User: What is the target, and where does the binder sit?

Model: The target is a DUF982 domain-containing protein from a Caulobacteraceae bacterium, possibly just one domain of it. The site spans several strands and an adjoining loop, mixing hydrophobic and charged side chains.

User: The target sequence is: MPIQRAYIALISWIDGDVEDADELRVFAESAESAKTLAREIWLRTKAPLWPTCRITSVEAFPPTRLSSLA

The starting design, a helical minibinder of 81 residues, is: SDLYALLQELISLAREAAKKAKSPEDARKIAEELQEKFERIVREELEEEGEEELSEEDERIIRTLTDHGVLAFLRYYRELQ

Predicted complex (target, then binder):
């Protein structure tokens, strides 16, 4: 099983004049995998309530800054 | 160095600031002020954690958390109207 770690994913989105963002905690193998997973969860849970929304960015990073692990 | 805790601090400050906005023009001015304030808070926290210069990843974290906090302010302001 691939090694997974926690990530904080931040999704920015817009729907007409509404601009907002959501945060999710996800477990993934990498930041790129975390972004993909977070996008899928967000589409499944948020987009039905906001059917015309568009994601403008997805960012992901570990909850602890990597430089502090040295 | 708990980035989640830092994010929650910014969101809490955004919520309180939204209560102070008196008009859309006032909210715009406050949002600009929060942009600068949140950037300083995040940057200072990351600089305090290490003796190293901030990396490109650190700059991305600063921008990302700052932008998220300002968006939270705008959301809370809209909800209060």
């Amino acid at each position: 099983m691939p090694i997974q770690r926690a990530y904080i994913a931040l999704i920015s989105w817009i729907d007409g004049d509404v601009e907002d963002a959501d945060e999710l905690r996800v477990f993934a193998e990498s930041a790129e995998s975390a972004k993909t997973l977070a996008r899928e969860i967000w589409l499944r849970t948020k987009a039905p309530l906001w059917p015309t929304c568009r994601i403008t960015s997805v960012e992901a990073f570990p909850p602890t800054r990597l430089s502090s692990l040295a | 160095s708990d980035l989640y805790a830092l994010l929650q601090e910014l969101i809490s400050l955004a919520r309180e600031a939204a209560k102070k906005a008196k008009s859309p023009e006032d909210a715009r001015k406050i949002a600009e002020e929060l942009q600068e304030k949140f950037e300083r808070i995040v940057r200072e926290e990351l600089e305090e954690e290490g003796e190293e210069e901030l990396s490109e990843e650190d700059e991305r974290i600063i921008r990302t958390l700052t932008d998220h906090g300002v968006l939270a302010f705008l959301r809370y302001y809209r909800e209060l109207q």

How are mutations judged?

Model: Every structure and effect here is computed, not measured, and comes from comparing predicted interfaces. Each mutant is set against the parent sequence, meaning the best design so far. Mutations are always in the binder.

User: H68 in helix 3 lies against the target's L10, A21 and D22 and hydrogen-bonds to its E23. What does H68T do?

Model: It is predicted to diminish binding sharply, leaving no reliable pose. Threonine is probably too short to fill the space histidine occupies.

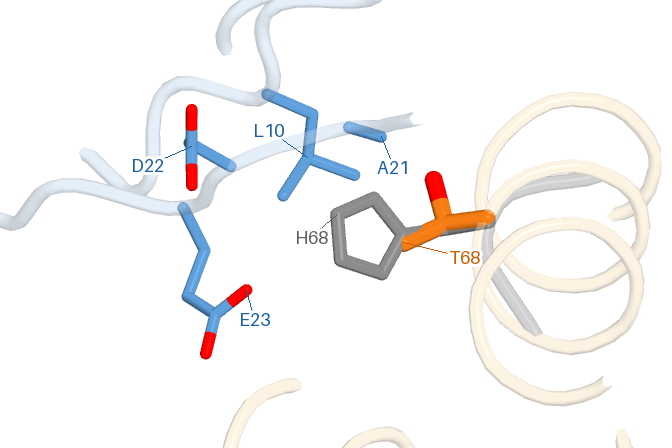
H68T overlaid on the parent pose near target L10, A21, D22 and E23, with the old side chain gray, the new one orange and target residues blue. Throughout, dashed lines are the polar contacts of just the one model drawn; the discussion ignores those that don't recur across predictions.

User: E49 in helix 2 only grazes the target's R65 and S68. What about E49K?

Model: Predicted binding falls steeply, and the binder's placement becomes uncertain. Even with so little contact, putting a positive charge near target R65 may cause repulsion.

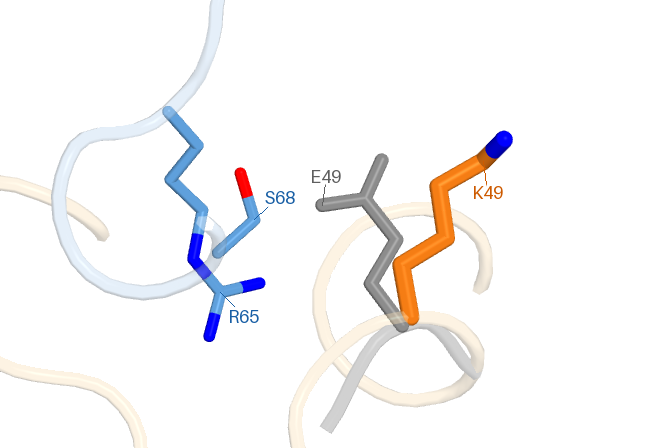
E49K overlaid on the parent pose near target R65 and S68.

User: H68M/R75K changes the histidine along with R75, which salt-bridges to target D20 and hydrogen-bonds to the backbone of target A21. How does it fare?

Model: The pair is predicted to diminish binding greatly, with no convincing pose. Methionine lacks histidine's polar ring and lysine offers fewer hydrogen-bonding options than arginine, but their effects cannot be separated.

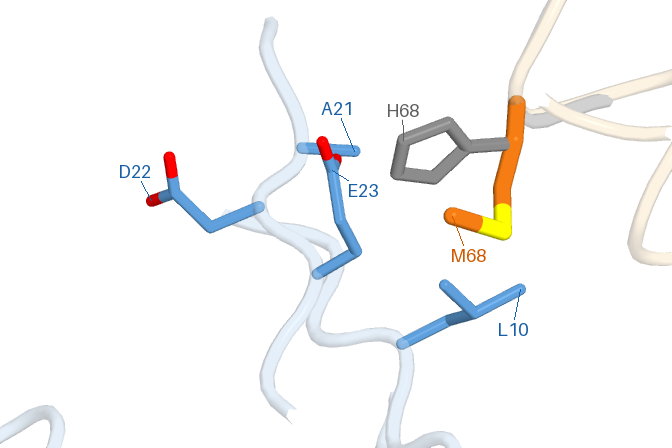
H68M overlaid on the parent pose near target L10, A21, D22 and E23.

User: L46 in helix 2 rests against target R65 and hydrogen-bonds to it through the backbone. And L46D?

Model: This mutant is predicted to diminish binding, and its pose is uncertain. Aspartate could in principle pair with arginine, but leucine's nonpolar bulk seems more useful here.

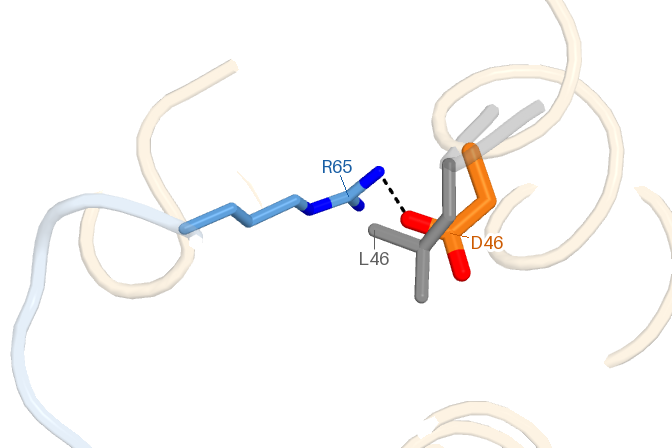
L46D beside target R65.

User: The binder's I11, in helix 1, just brushes target E23. What happens with I11F?

Model: It is predicted to boost binding and joins the parent sequence. The larger ring lies against target E23, probably covering the nonpolar stem of that side chain. Nearby, binder R60 replaces L65 against target F61, and H68 trades target D22 for target I11.

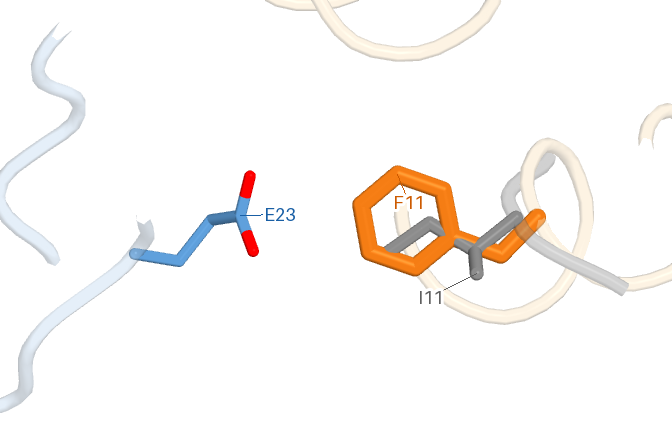
I11F beside target E23.

User: H68 now touches the target's L10, I11 and A21. What does H68T do in this setting?

Model: A large loss of binding is again predicted, with no dependable pose. This parent shows no hydrogen bond from H68 to target E23, so the ring's shape probably matters in its own right.

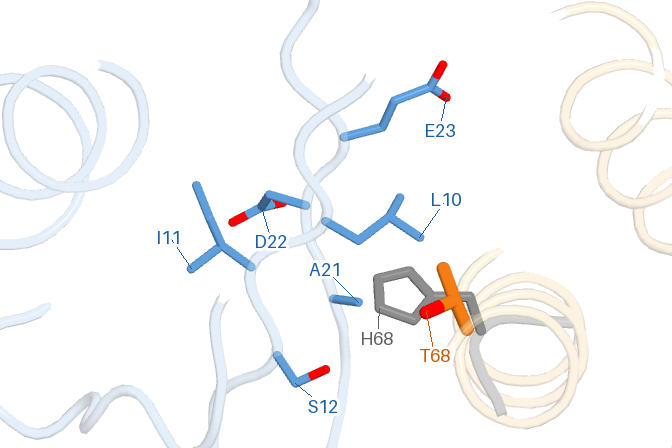
H68T among target L10, I11, S12, A21, D22 and E23.

User: Y4 in helix 1 contacts the target's I8 and R25. How about Y4W?

Model: Tryptophan is predicted to boost binding strongly, so it is carried forward. It keeps both contacts and also reaches target E23. Its broader ring likely covers more of the strand surface, and aromatic faces pair well with arginine.

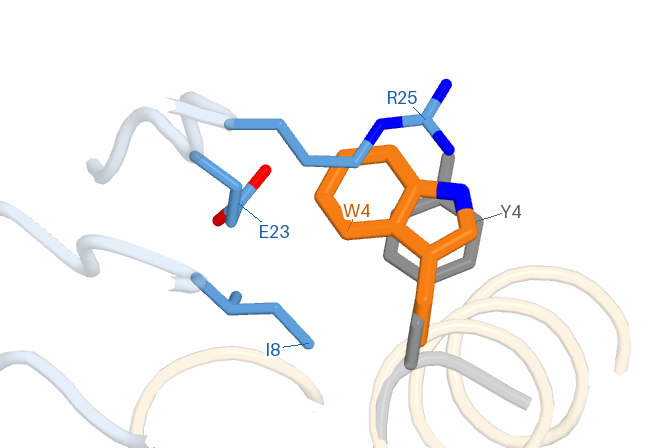
Y4W beside target I8, E23 and R25.

User: L3 sits against target P63, and their backbones share a hydrogen bond. What comes of L3M?

Model: Binding is predicted to diminish substantially. Methionine loses P63 and only skims the target's I8 and T64, while binder E57 and R60 leave target F61. Leucine's branched shape may hold this end of the helix where the backbone bond can form.

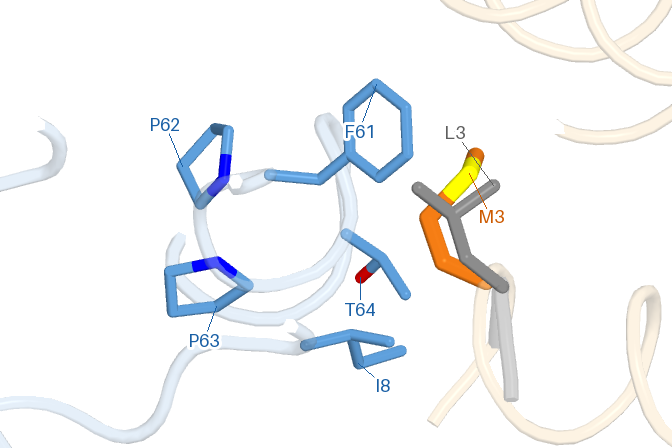
L3M near target I8, F61, P62, P63 and T64.

User: R60 in helix 3 leans on target F61. What does R60K do?

Model: Predicted binding is essentially unchanged, so the parent sequence stays. Lysine touches F61 and salt-bridges to target E59, but it also approaches the target's positive K35, and binder L46 loses its backbone bond to target R65. These gains and losses may cancel.

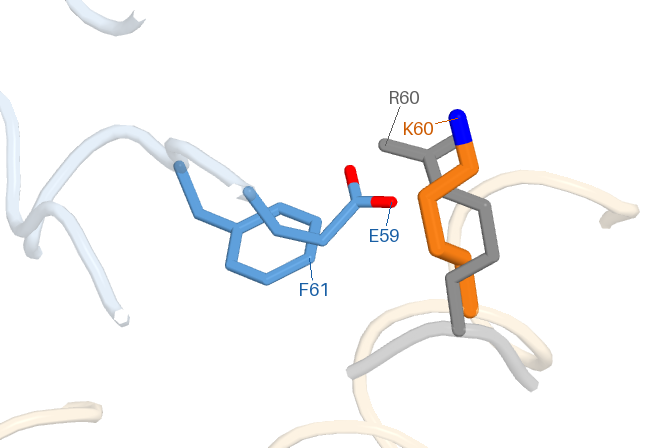
R60K beside target E59 and F61.

User: Neither G50, in a loop, nor A72, in helix 3, touches the target consistently. What about G50N/A72I?

Model: Together they are predicted to boost binding, and both enter the parent sequence. I72 reaches target A21, while N50 still has no stable contact. Binder L3 and L65 take over from E57 and R60 against target F61, and H68 shifts from target I11 back to D22. Added hydrophobic contact at A21 is a plausible cause, though neither mutation is tested alone.

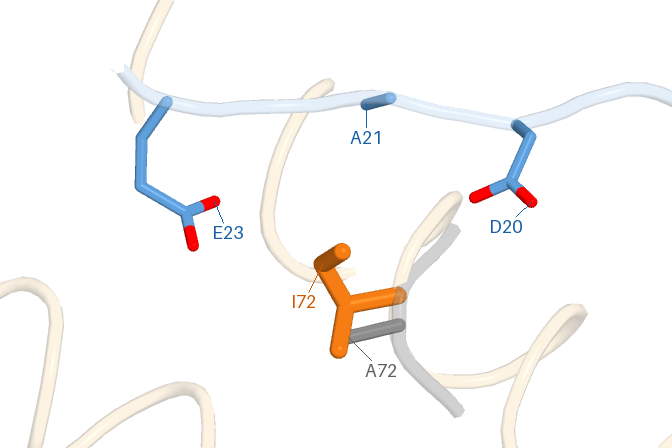
A72I near target D20, A21 and E23.

User: H68 now contacts the target's L10, A21, D22 and E23, with a hydrogen bond to E23. How does H68T fare here?

Model: Once more it is predicted to diminish binding severely, and no clear pose emerges. The gains elsewhere apparently cannot make up for losing the histidine.

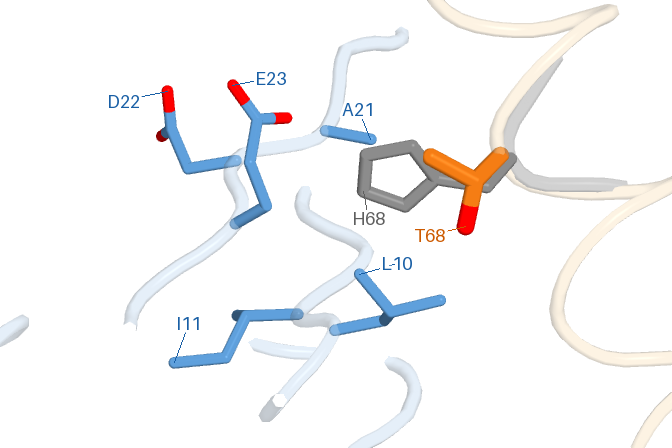
H68T overlaid on the parent pose near target L10, I11, A21, D22 and E23.

User: F11 lies on target E23, while R78 salt-bridges to target D20 and hydrogen-bonds to the backbone of target E19. What does F11K/R78L do?

Model: The combination is predicted to diminish binding. K11 gains a salt bridge to E23, but L78 makes no lasting contact. Binder T64 also leaves target F61, and R75 loses a salt bridge to target D22. Removing arginine from this acidic stretch may outweigh the new charge pair, though either mutation could be responsible.

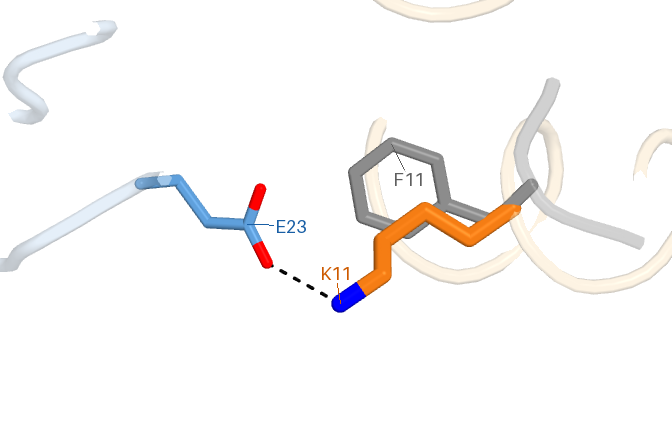
F11K beside target E23.

User: H68R/R75Y replaces the histidine at target E23 and the arginine that bridges to target D20 and D22. What is the result?

Model: The prediction is a steep drop in binding, without a trustworthy pose. Arginine may fit poorly in histidine's space, and tyrosine cannot form salt bridges, but the blame cannot be assigned to either alone.

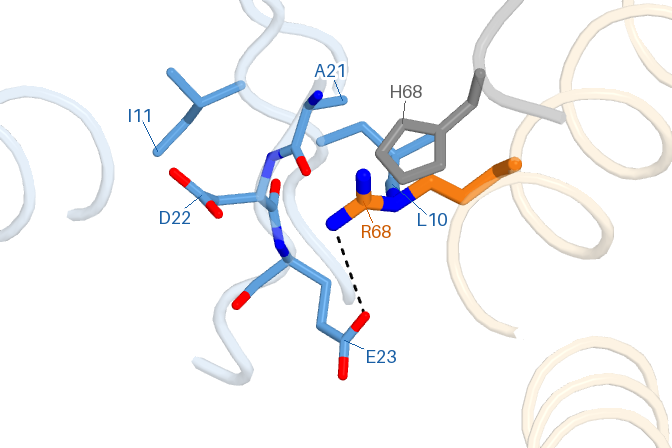
H68R among target L10, I11, A21, D22 and E23.

User: What about F11Q by itself, replacing the ring that rests on target E23?

Model: It leaves predicted binding about level, and the parent sequence keeps F11. Glutamine hydrogen-bonds to E23, which seems to compensate for the lost ring contact.

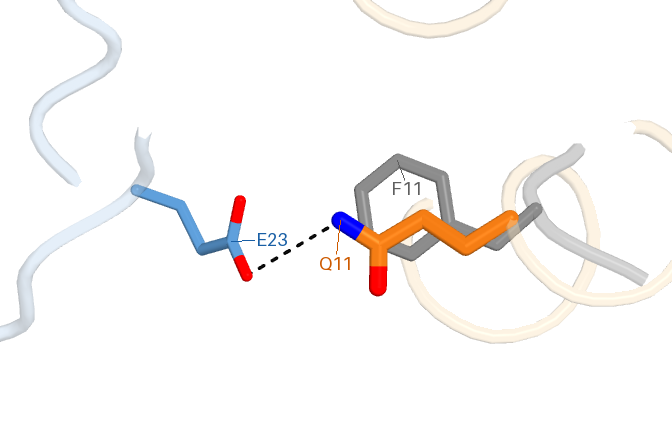
F11Q beside target E23.

User: W4 covers the target's I8, E23 and R25, and H68 spans its L10 and A21 through E23. How does W4Y/H68F do?

Model: This pair is predicted to diminish binding heavily, and the pose is unresolved. Tyrosine undoes an earlier predicted gain, and phenylalanine cannot hydrogen-bond to E23. The cost of H68F alone remains unknown.

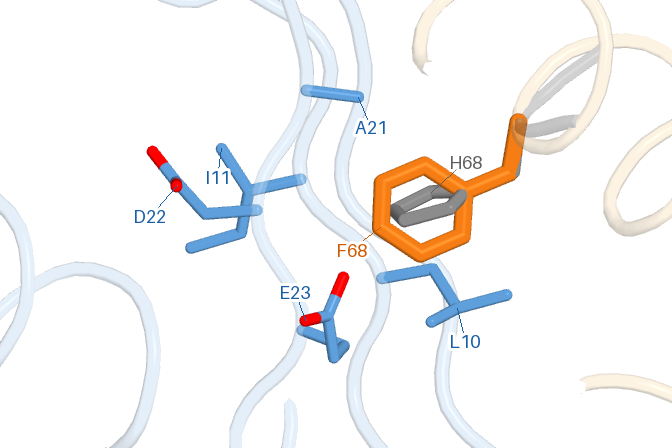
H68F overlaid on the parent pose near target L10, I11, A21, D22 and E23.

User: In the current parent, R60 salt-bridges to target E59 and hydrogen-bonds to the backbone of target A60. What does R60I do?

Model: Predicted binding is much weaker, with no settled pose. Isoleucine can make neither polar interaction, and it may crowd the E59 carboxylate without offering it a partner.

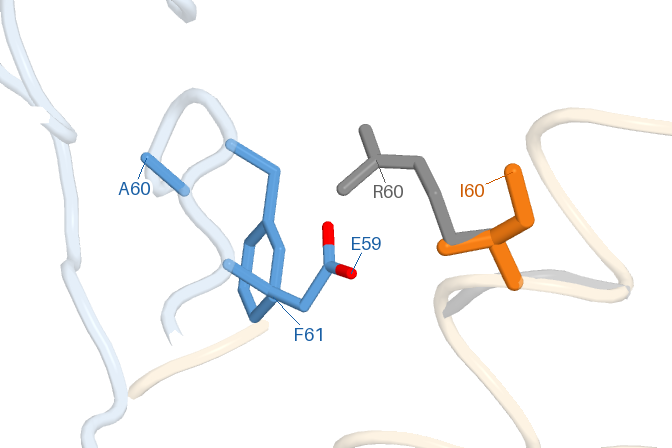
R60I overlaid on the parent pose near target E59, A60 and F61.

User: And R60N, replacing that same arginine at target E59 and A60?

Model: No appreciable change in binding is predicted, so R60 stays. Asparagine hydrogen-bonds to E59, and binder L65 picks up target L10. Alongside the lysine and isoleucine mutants, this suggests the position needs a hydrogen-bond donor more than a charge.

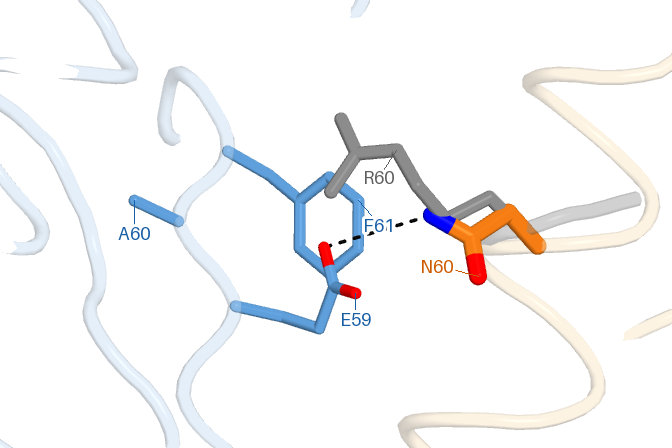
R60N near target E59, A60 and F61.

User: Which design comes out best overall?

Model: The best carries Y4W/I11F/G50N/A72I. It is predicted to bind far better than the starting design, and its interface is modelled with confidence.

Its sequence is: SDLWALLQELFSLAREAAKKAKSPEDARKIAEELQEKFERIVREELEEENEEELSEEDERIIRTLTDHGVLIFLRYYRELQ

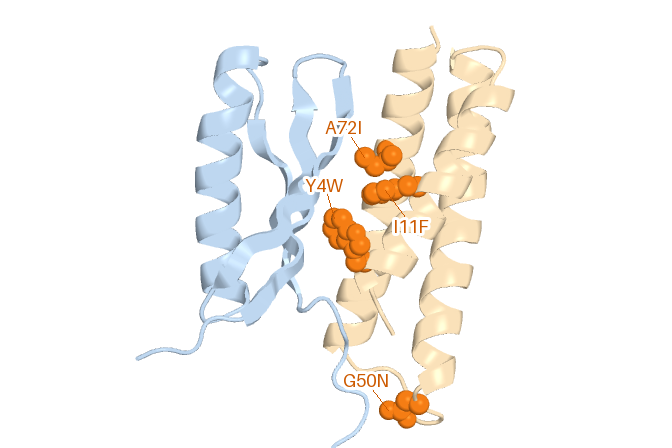
The final complex, with the target pale blue, the binder pale orange and side chains that differ from the start as orange spheres.

User: So what does this target want from a binder?

Model: The predictions favor histidine at binder position 68, nestled between the target's L10 and A21 through E23. Threonine fares badly in every background tried, as do the double mutants that replace it. On helix 1, they favor tryptophan at 4 over target I8, E23 and R25, leucine at 3 against target F61 and P63, and phenylalanine or glutamine at 11 facing target E23.

Along helix 3, binder I61, T64 and L65 cover target F61, and isoleucine at 72, favored together with N50, meets target A21. Position 60 suits a polar donor toward target E59. Arginines at 75 and 78 match the target's acidic E19, D20 and D22 stretch, though they are only changed in double mutants. Binder L46, E49 and D58 surround target R65 with nonpolar contact and negative charge.

The predictions argue against replacing H68, shrinking W4, or giving up the arginines at 75 and 78, and against methionine at 3, aspartate at 46, lysine at 49 and isoleucine at 60.